Client: The target is the flagellar assembly factor FliW: MSPLLPPGDVTRVETAFGTFDVSTDEIIAFPAGLPGFEECRRFVVLSSRELDPFQCLQSVEGPSASFLAVDPRRAFPDYRCVLSDVDRARLGEPDEAALVWLAVVTVLDDQTLVNLRAPVVVNPTRMLGYQLMPSNSLYPLRFELAQLF

The starting antibody Fv, numbered sequentially along each chain, is: VH: EVQLVQSGAEVKKPGASVKVSCKASGYGFTLHAIHWVRQAPGQGLEWIGGILPINGKAKYRQKFQGRVTMTADTSTSTVYMELSSLRSEDTAVYYCARGTPKLTSDGTFKRSVVWGQGTLVTVSS VL: DVQVTQSPSSLSASVGDRVTITCRSSQSVLDDDGKNRLSWYLHKPGKAPQLLIYEASNRASGVPDRFSGSGSGTDFTLTISSLQPEDFATYYCMQNYKGPITFGQGTKVEIK

Computed backbone of the complex, before any changes:
Amino acid sequence: MSPLLPPGDVTRVETAFGTFDVSTDEIIAFPAGLPGFEECRRFVVLSSRELDPFQCLQSVEGPSASFLAVDPRRAFPDYRCVLSDVDRARLGEPDEAALVWLAVVTVLDDQTLVNLRAPVVVNPTRMLGYQLMPSNSLYPLRFELAQLF
Amino acid sequence: EVQLVQSGAEVKKPGASVKVSCKASGYGFTLHAIHWVRQAPGQGLEWIGGILPINGKAKYRQKFQGRVTMTADTSTSTVYMELSSLRSEDTAVYYCARGTPKLTSDGTFKRSVVWGQGTLVTVSS
Amino acid sequence: DVQVTQSPSSLSASVGDRVTITCRSSQSVLDDDGKNRLSWYLHKPGKAPQLLIYEASNRASGVPDRFSGSGSGTDFTLTISSLQPEDFATYYCMQNYKGPITFGQGTKVEIK
């Protein structure tokens, strides 16, 4: 196993959702990891026609971790999450219009559940990512896509 | 704005099949289930089943199991409900419906349902 | 499957009256997230049903505050505090707890 790839190199990555070719230019630093996966500090966001509108957030160092995700604004155009001053600093003072938003999706039995409260946010200018933990969100932690209210 | 537009009324003979379409416009077609509900004359509302378009998985009321098939075509944002072996008691208005969360003007997160206009299916000899 | 039963089957009321409709489920509809999977719908002939209340007590978008819901587990109530002319309709409870969705048989609210 090579310790590092040169800039612009492509490698094949196996995920829970398929195999993808990944460039080192696509790697996103997660300095805090994710809750429960703090040792996974480098991720890629992977897309395919087969996954659309879902994407895969894949760890590329340490333990393999694959997360199914969706941009919550594609389901809810009025979705918004206010960044705290701490969040803005962690993301490198981002242009908020340029941020990539990912809500983690969990499949349990017949349920497809979306975490709208704690989105993952990526600043693509800085290639930095964090999962946000806003204290006053009105959004559900487990939004069932199949519900008829 | 989310809208659901259904295909037009159908007249069928007993034993035939009917296929009703429900075309979604707006956002989130693949991410929200489409449900089918009917009302026969003089009867209450009856859930038939639902489908989640992203994975094509459907659930059906047991009473319709074996006679109903729901499919989704993501390229046209359309769900279909096909009911076979029609009987006179299948005469009803058939509705498609989708749940829609909304952020209200005062900043609260609320829920609503969008309904299609209904499709009358008449089964007669 | 979970069954839901409404009471009464019909009632007569005047504009301004307080109306109460009950719904009983055959088993608890309180889900693992602490939410009751019980909704109330209004339905008029020739129109699509309209969601009034979701999760037992939350008003849907655009629903006037004369409509309120209460209850938990197996017993639920819809209250219309002051009946308006547009409220003469059939009302249905609906459960969506971990299986097939079921509707109550309906309660017709008629002009006295």
């Amino acid at each position: 196993m090579s310790p590092l790839l040169p800039p612009g190199d492509v490698t094949r990555v196996e995920t829970a959702f398929g195999t993808f070719d990944v460039s080192t230019d696509e790697i996103i630093a997660f300095p805090a990891g994710l809750p429960g996966f703090e040792e996974c500090r480098r991720f890629v966001v992977l897309s395919s026609r087969e996954l659309d509108p879902f994407q895969c957030l894949q760890s590329v160092e340490g333990p393999s971790a694959s997360f199914l995700a969706v941009d919550p604004r594609r389901a809810f155009p009025d979705y918004r999450c206010v960044l705290s001053d701490v969040d803005r600093a962690r993301l490198g003072e981002p242009d908020e219009a340029a941020l990539v938003w990912l809500a983690v999706v969990t499949v349990l039995d017949d349920q497809t559940l979306v975490n709208l409260r704690a989105p993952v946010v990526v600043n693509p200018t800085r290639m930095l990512g964090y999962q946000l933990m806003p204290s006053n969100s009105l959004y559900p932690l487990r939004f069932e896509l199949a519900q008829l209210f | 704005e989310v809208q659901l537009v259904q295909s037009g009324a159908e007249v069928k003979k007993p034993g035939a099949s009917v296929k009703v379409s429900c075309k979604a416009s707006g956002y989130g077609f693949t991410l929200h289930a489409i449900h089918w509900v009917r009302q026969a004359p003089g009867q209450g509302l009856e859930w038939i089943g639902g489908i989640l378009p992203i994975n094509g998985k459907a659930k059906y009321r047991q009473k319709f199991q074996g006679r109903v098939t729901m499919t989704a075509d993501t390229s046209t944002s359309t769900v279909y409900m096909e009911l076979s072996s029609l009987r006179s008691e299948d005469t009803a208005v058939y509705y498609c419906a989708r749940g829609t969360p909304k952020l209200t003007s005062d900043g609260t997160f609320k829920r609503s349902v969008v309904w299609g206009q209904g499709t009358l299916v008449t089964v007669s000899s | 499957d979970v069954q839901v039963t409404q009471s009464p089957s019909s009632l007569s009321a005047s504009v301004g009256d307080r109306v109460t409709i009950t719904c009983r489920s055959s088993q608890s509809v309180l889900d693992d997230d602490g939410k009751n999977r019980l909704s109330w719908y209004l339905h008029k002939p020739g129109k699509a049903p309209q969601l009034l209340i979701y999760e037992a007590s939350n008003r849907a978008s655009g629903v006037p505050d004369r409509f309120s819901g209460s209850g938990s587990g197996t017993d639920f109530t819809l209250t219309i505090s002051s009946l308006q002319p547009e409220d003469f309709a059939t009302y249905y409870c609906m459960q969506n707890y971990k299986g097939p969705i079921t509707f109550g048989q309906g309660t017709k609210v008629e002009i006295k």

Consultant: All structures, and all judgments of whether binding rises, falls or holds, are computed rather than measured.

Client: What is the expected outcome of heavy-chain L31Q/H32V?

Consultant: Probably diminished binding, so the starting design remains the incumbent. Heavy-chain Leu31 sits against target Pro53, Phe54, Val70, Ala75 and Leu145, and heavy-chain His32 against target Phe76. Polar glutamine may suit that greasy patch poorly, though the mutant cannot be placed reliably.

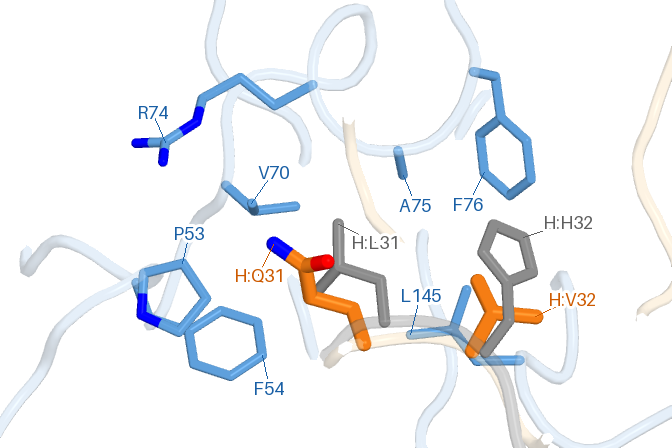
Heavy-chain L31Q/H32V near target Phe54 and Phe76, with old side chains gray, new ones orange and target residues blue. In every panel, a dashed line is a polar contact in that particular model; a bond that most other predictions lack is treated as absent in the text.

Client: Is heavy-chain I54Y/V113F expected to bind less well than the incumbent?

Consultant: Yes, weaker binding is predicted. Heavy-chain Ile54 meets target Pro53 and Phe54, while heavy-chain Val113 meets target Leu148. Aromatic rings may be too bulky here, but no dependable structure confirms it.

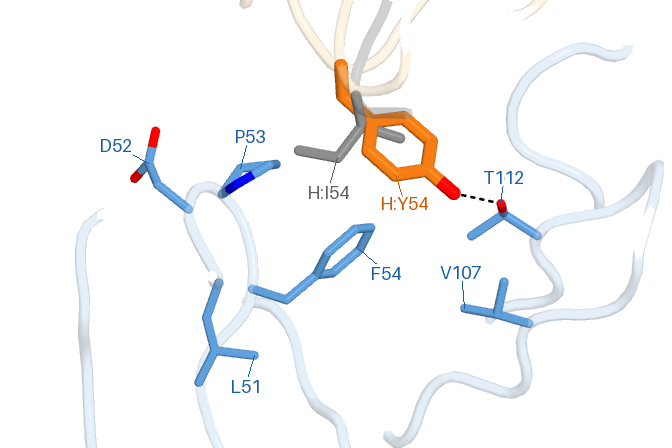
Heavy-chain I54Y near target Pro53 and Phe54.

Client: Estimate whether heavy-chain Y27N/N55E improves, impairs or maintains binding.

Consultant: It likely impairs it severely. Heavy-chain Tyr27 rests on target Ala75 and Pro77, whereas heavy-chain Asn55 has no consistent partner. The mutant's placement is uncertain; losing the ring or adding a charge could each matter.

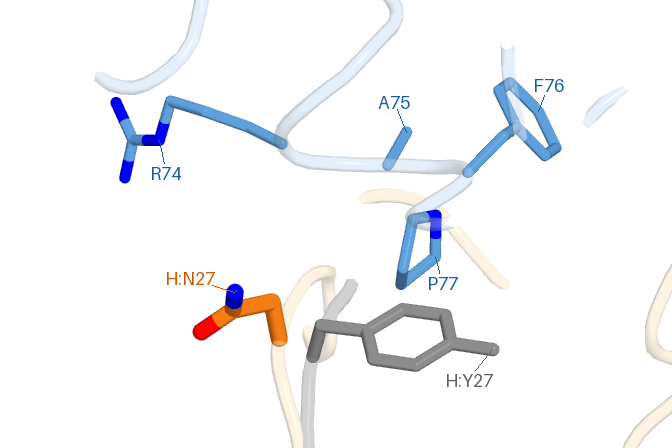
Heavy-chain Y27N near target Ala75 and Pro77.

Client: Is binding lost with heavy-chain G99I/L103Y?

Consultant: Predicted binding declines. In CDR-H3, Gly99 grazes target Gln147, Leu148 and Phe149, and Leu103 grazes target Asp78. No trustworthy complex emerges, so crowding by the larger side chains is only a possibility.

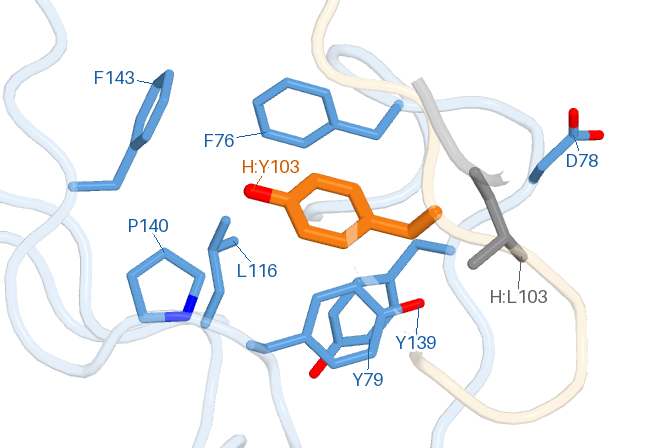
Heavy-chain L103Y near target Asp78, Tyr79 and Tyr139.

Client: Quick question: is heavy-chain I54T/R98N expected to bind better?

Consultant: No, it is predicted to bind far worse, with no clear binding mode. Threonine offers target Pro53 and Phe54 less hydrophobic surface than isoleucine does. Heavy-chain Arg98 only brushes target Leu148, but might support the shape of CDR-H3.

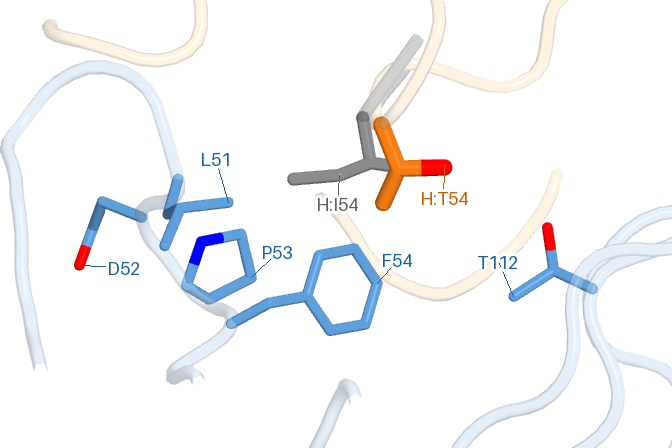
Heavy-chain I54T near target Pro53 and Phe54.

Client: What outcome is expected for heavy-chain T30N/R111Y?

Consultant: Probably improved binding, making this the incumbent. Heavy-chain Asn30 settles against target Pro53, which threonine hardly reaches. Heavy-chain Tyr111 keeps arginine's contact with target Phe149 and adds Phe143, while light-chain Met94 also gains target Phe149. A ring plausibly suits these phenylalanines better than a charge, although neither replacement can be credited alone.

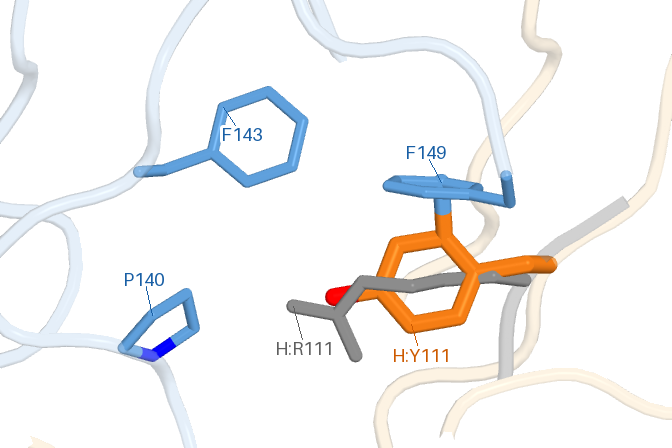
Heavy-chain R111Y near target Phe143 and Phe149.

Client: Is weaker binding predicted for heavy-chain L52I with light-chain R37T?

Consultant: Yes, weaker binding is expected. The antibody shifts, and heavy-chain position 52 trades target Leu145 for Ala146 and Leu148. Light-chain position 37 loses its faint touch on target Gln147. Despite new contacts elsewhere, heavy-chain Ala33 loses its backbone hydrogen bond to target Leu145. Isoleucine's branching near the backbone may disturb the fit.

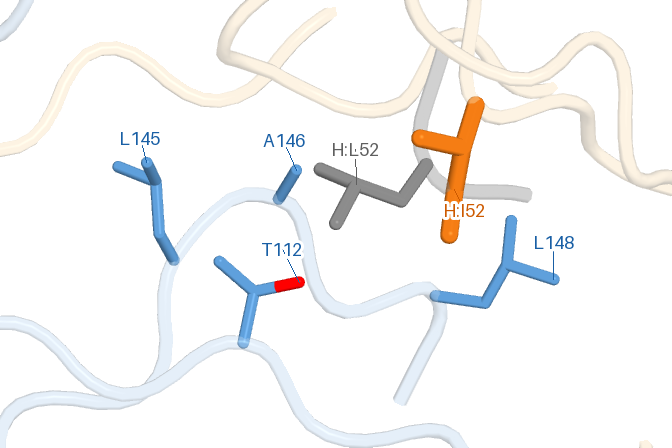
Heavy-chain L52I near target Leu145, Ala146 and Leu148.

Client: Estimate the effect of heavy-chain L52G/A97M.

Consultant: It likely maintains binding, and the incumbent stays. Heavy-chain Gly52 gives up leucine's packing against target Leu145, while heavy-chain Met97 reaches target Leu148, which alanine only skims. Light-chain Arg37 gains a hydrogen bond to target Gln147, but heavy-chain Val113 loses target Leu148. Gains and losses may cancel.

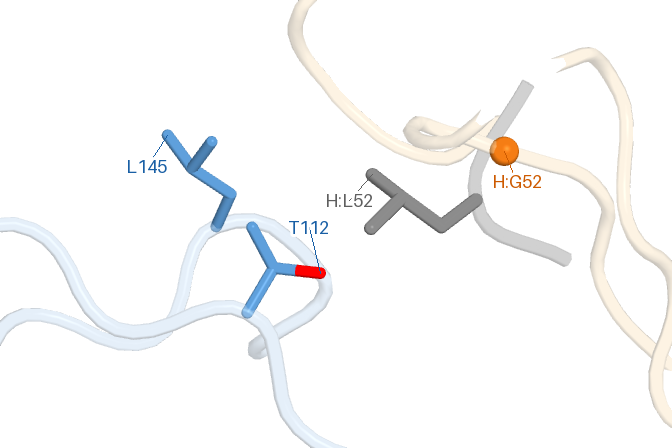
Heavy-chain L52G near target Thr112 and Leu145.

Client: Is binding lost with heavy-chain Y111K and light-chain S39A?

Consultant: Yes, computed binding declines. Tyrosine's packing against target Phe143 and Phe149 gives way to a lysine that merely brushes target Gln147 and Leu148. Light-chain position 39 loses a marginal contact with target Phe149. This fits a preference for a ring at heavy-chain position 111.

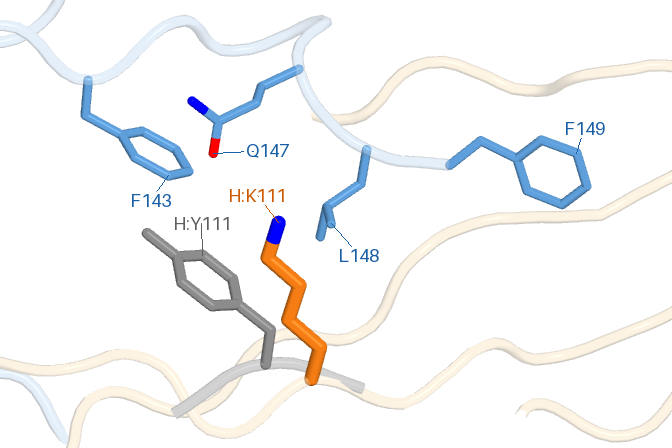
Heavy-chain Y111K near target Phe143 and Phe149.

Client: Is heavy-chain F109M/V113L expected to make the antibody bind better?

Consultant: No, predicted binding is far worse. Heavy-chain Phe109 lies against target Leu116, Tyr139, Pro140 and Phe143; methionine keeps only Phe143 and adds target Phe76. Heavy-chain position 113 loses target Leu148, and the antibody moves. Both replacements stay hydrophobic, suggesting that shape matters too.

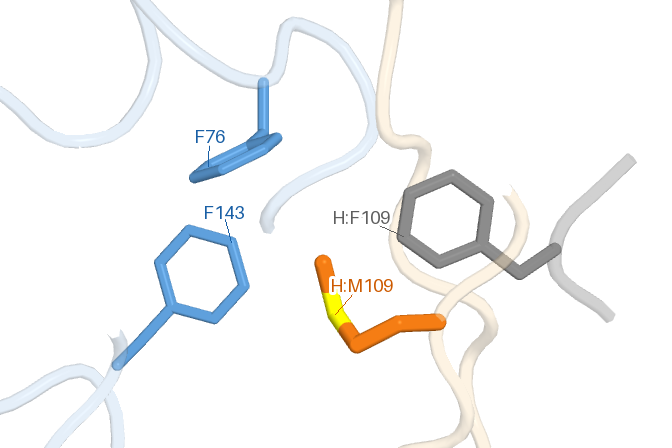
Heavy-chain F109M near target Phe76 and Phe143, with the old binder laid onto the new pose.

Client: What is the expected outcome of heavy-chain L31F/G99Y?

Consultant: Probably greatly diminished binding. Heavy-chain Leu31 occupies the patch around target Pro53 and Val70, and heavy-chain Gly99 lies just beside target Leu148. Either new ring might crowd its site, but there is no reliable structure to show which.

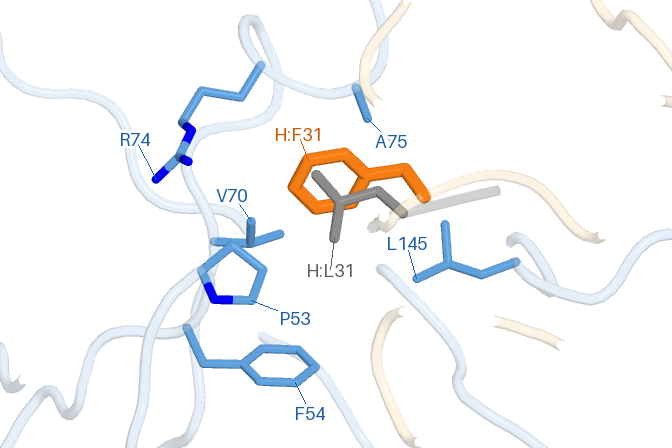
Heavy-chain L31F near target Pro53, Phe54 and Val70.

Client: Would heavy-chain H35I/G99F be expected to bind less well?

Consultant: Yes, weaker binding is predicted. Heavy-chain His35 hydrogen-bonds to the backbone of target Ala146 and leans on target Leu148. Isoleucine cannot make that bond and only grazes target Phe149. Heavy-chain Phe99 finds no lasting partner, and heavy-chain Tyr111 loses both target phenylalanines.

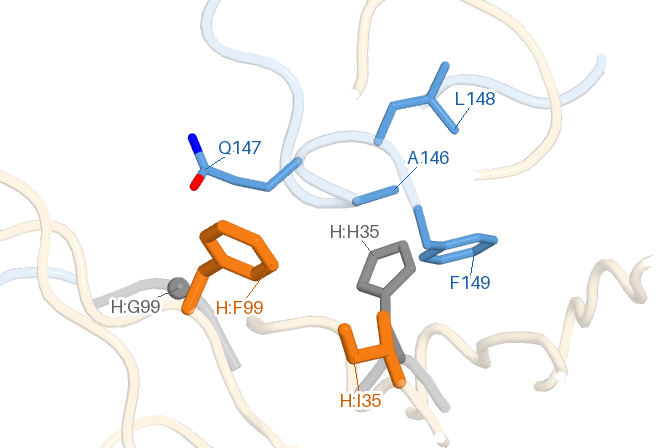
Heavy-chain H35I/G99F near target Ala146, Leu148 and Phe149.

Client: Estimate whether heavy-chain L31F/L103P improves, impairs or maintains binding.

Consultant: It likely improves it, and becomes the incumbent. Heavy-chain Phe31 keeps leucine's contacts except target Phe54. Heavy-chain Pro103 retains target Tyr79 and Tyr139 and adds Phe76 and Asp78, while heavy-chain Gly107 gains a backbone hydrogen bond to target Leu138. Proline may stiffen CDR-H3 in a useful shape. Since Phe31 is tolerated here, G99Y looks the likelier problem in L31F/G99Y.

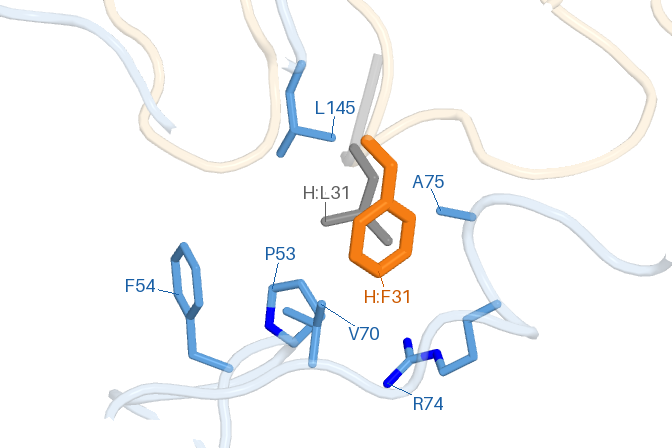
Heavy-chain L31F near target Pro53, Val70 and Ala75.

Client: Is binding lost with heavy-chain S112Y and light-chain S39T?

Consultant: Yes, modelled binding declines sharply. Both serines lightly touch target Phe149, and neither replacement holds a contact. The antibody shifts, with heavy-chain His35 switching its hydrogen bond from target Ala146 to Leu148. Space around the target's C-terminus may be tight.

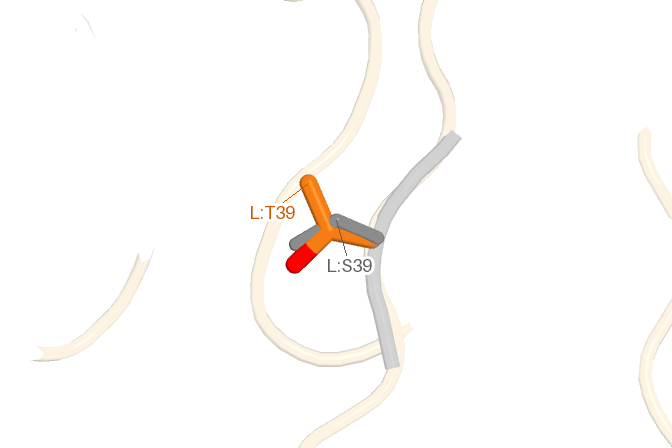
Light-chain S39T, with the old binder laid onto the new pose and no target residue close enough to draw.

Client: Quick question: is heavy-chain G107F/T108Y expected to bind better?

Consultant: No, it is predicted to bind far worse. Heavy-chain Gly107 makes backbone hydrogen bonds with target Leu138 and Tyr139, and heavy-chain Thr108 rests on that leucine. The mutant's position is unresolved, but bulky rings may prevent a backbone shape that glycine allows.

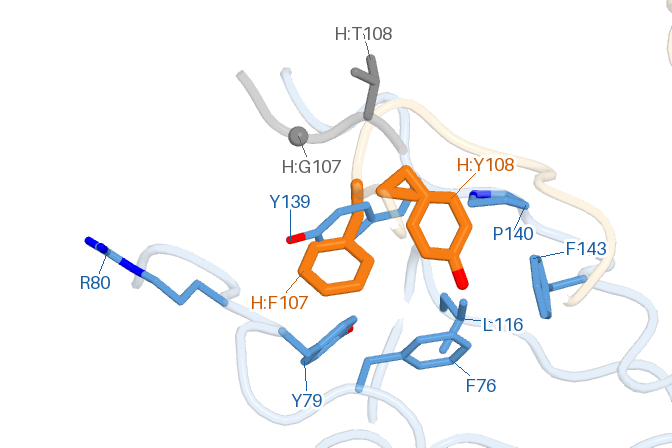
Heavy-chain G107F/T108Y laid onto the earlier design's pose, near target Tyr79, Tyr139 and Pro140.

Client: What outcome is expected for heavy-chain F31L/H32Y?

Consultant: Probably improved binding, giving a new incumbent. Restored heavy-chain Leu31 trades target Val70 and Arg74 for Phe54 and Leu145. Heavy-chain Tyr32 also meets target Leu145, giving up histidine's contact with target Phe76 and its hydrogen bond to the Ala75 backbone. The antibody resettles, and heavy-chain Asn30 gains hydrogen bonds to the backbone of target Glu50 and Asp52. The benefit may come from this new seating as a whole.

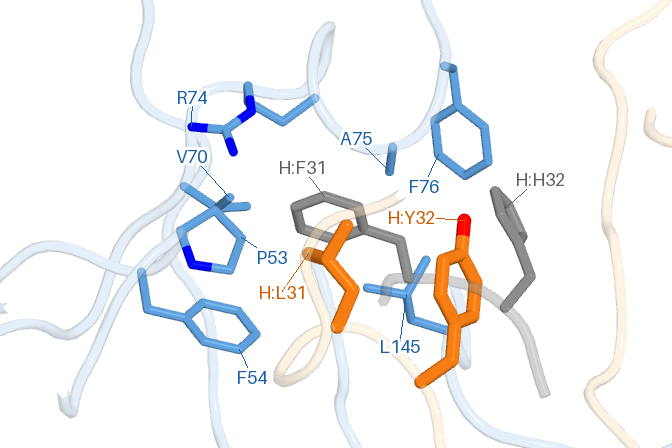
Heavy-chain F31L/H32Y near target Phe54, Phe76 and Leu145.

Client: Which design is best overall?

Consultant: This incumbent, carrying heavy-chain T30N/H32Y/L103P/R111Y. It is predicted to bind far better than the start, with a confidently modelled interface: VH: EVQLVQSGAEVKKPGASVKVSCKASGYGFNLYAIHWVRQAPGQGLEWIGGILPINGKAKYRQKFQGRVTMTADTSTSTVYMELSSLRSEDTAVYYCARGTPKPTSDGTFKYSVVWGQGTLVTVSS VL: DVQVTQSPSSLSASVGDRVTITCRSSQSVLDDDGKNRLSWYLHKPGKAPQLLIYEASNRASGVPDRFSGSGSGTDFTLTISSLQPEDFATYYCMQNYKGPITFGQGTKVEIK

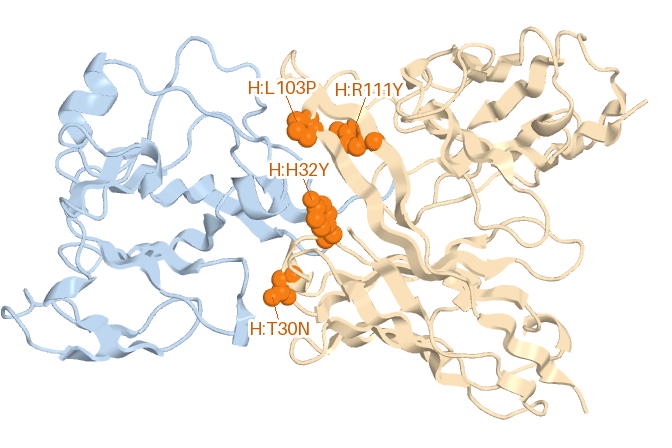
The whole final complex, with the target pale blue, the binder pale orange and side chains that differ from the start as orange spheres.

Client: What does this target want from a binder?

Consultant: The predictions favor a snug hydrophobic cradle for target Leu148 and Phe149. Heavy-chain His35 and Val113 and light-chain Ile101 hold the leucine, while aromatic heavy-chain Tyr111 and light-chain Tyr41, Leu51 and Met94 surround the phenylalanine. Light-chain Tyr41 and Asn96 hydrogen-bond to this tail's backbone.

They also favor rings at heavy-chain Pro101, Pro103 and Phe109 against the patch around target Phe76 and Phe143, aliphatic heavy-chain Leu31 and Ile54 against target Phe54, and heavy-chain Tyr32 against target Leu145. Polar contacts complete the fit: heavy-chain Asn30 bonds to the target backbone, and heavy-chain Lys57 and Lys59 form salt bridges with target Asp109 and Asp110.

Because replacements come in pairs, the cautions are inferences: avoid bulk at heavy-chain Gly99, Gly107 and Ser112, polar side chains at heavy-chain positions 31 and 54, positive charge at heavy-chain position 111, and loss of the heavy-chain Phe109 ring.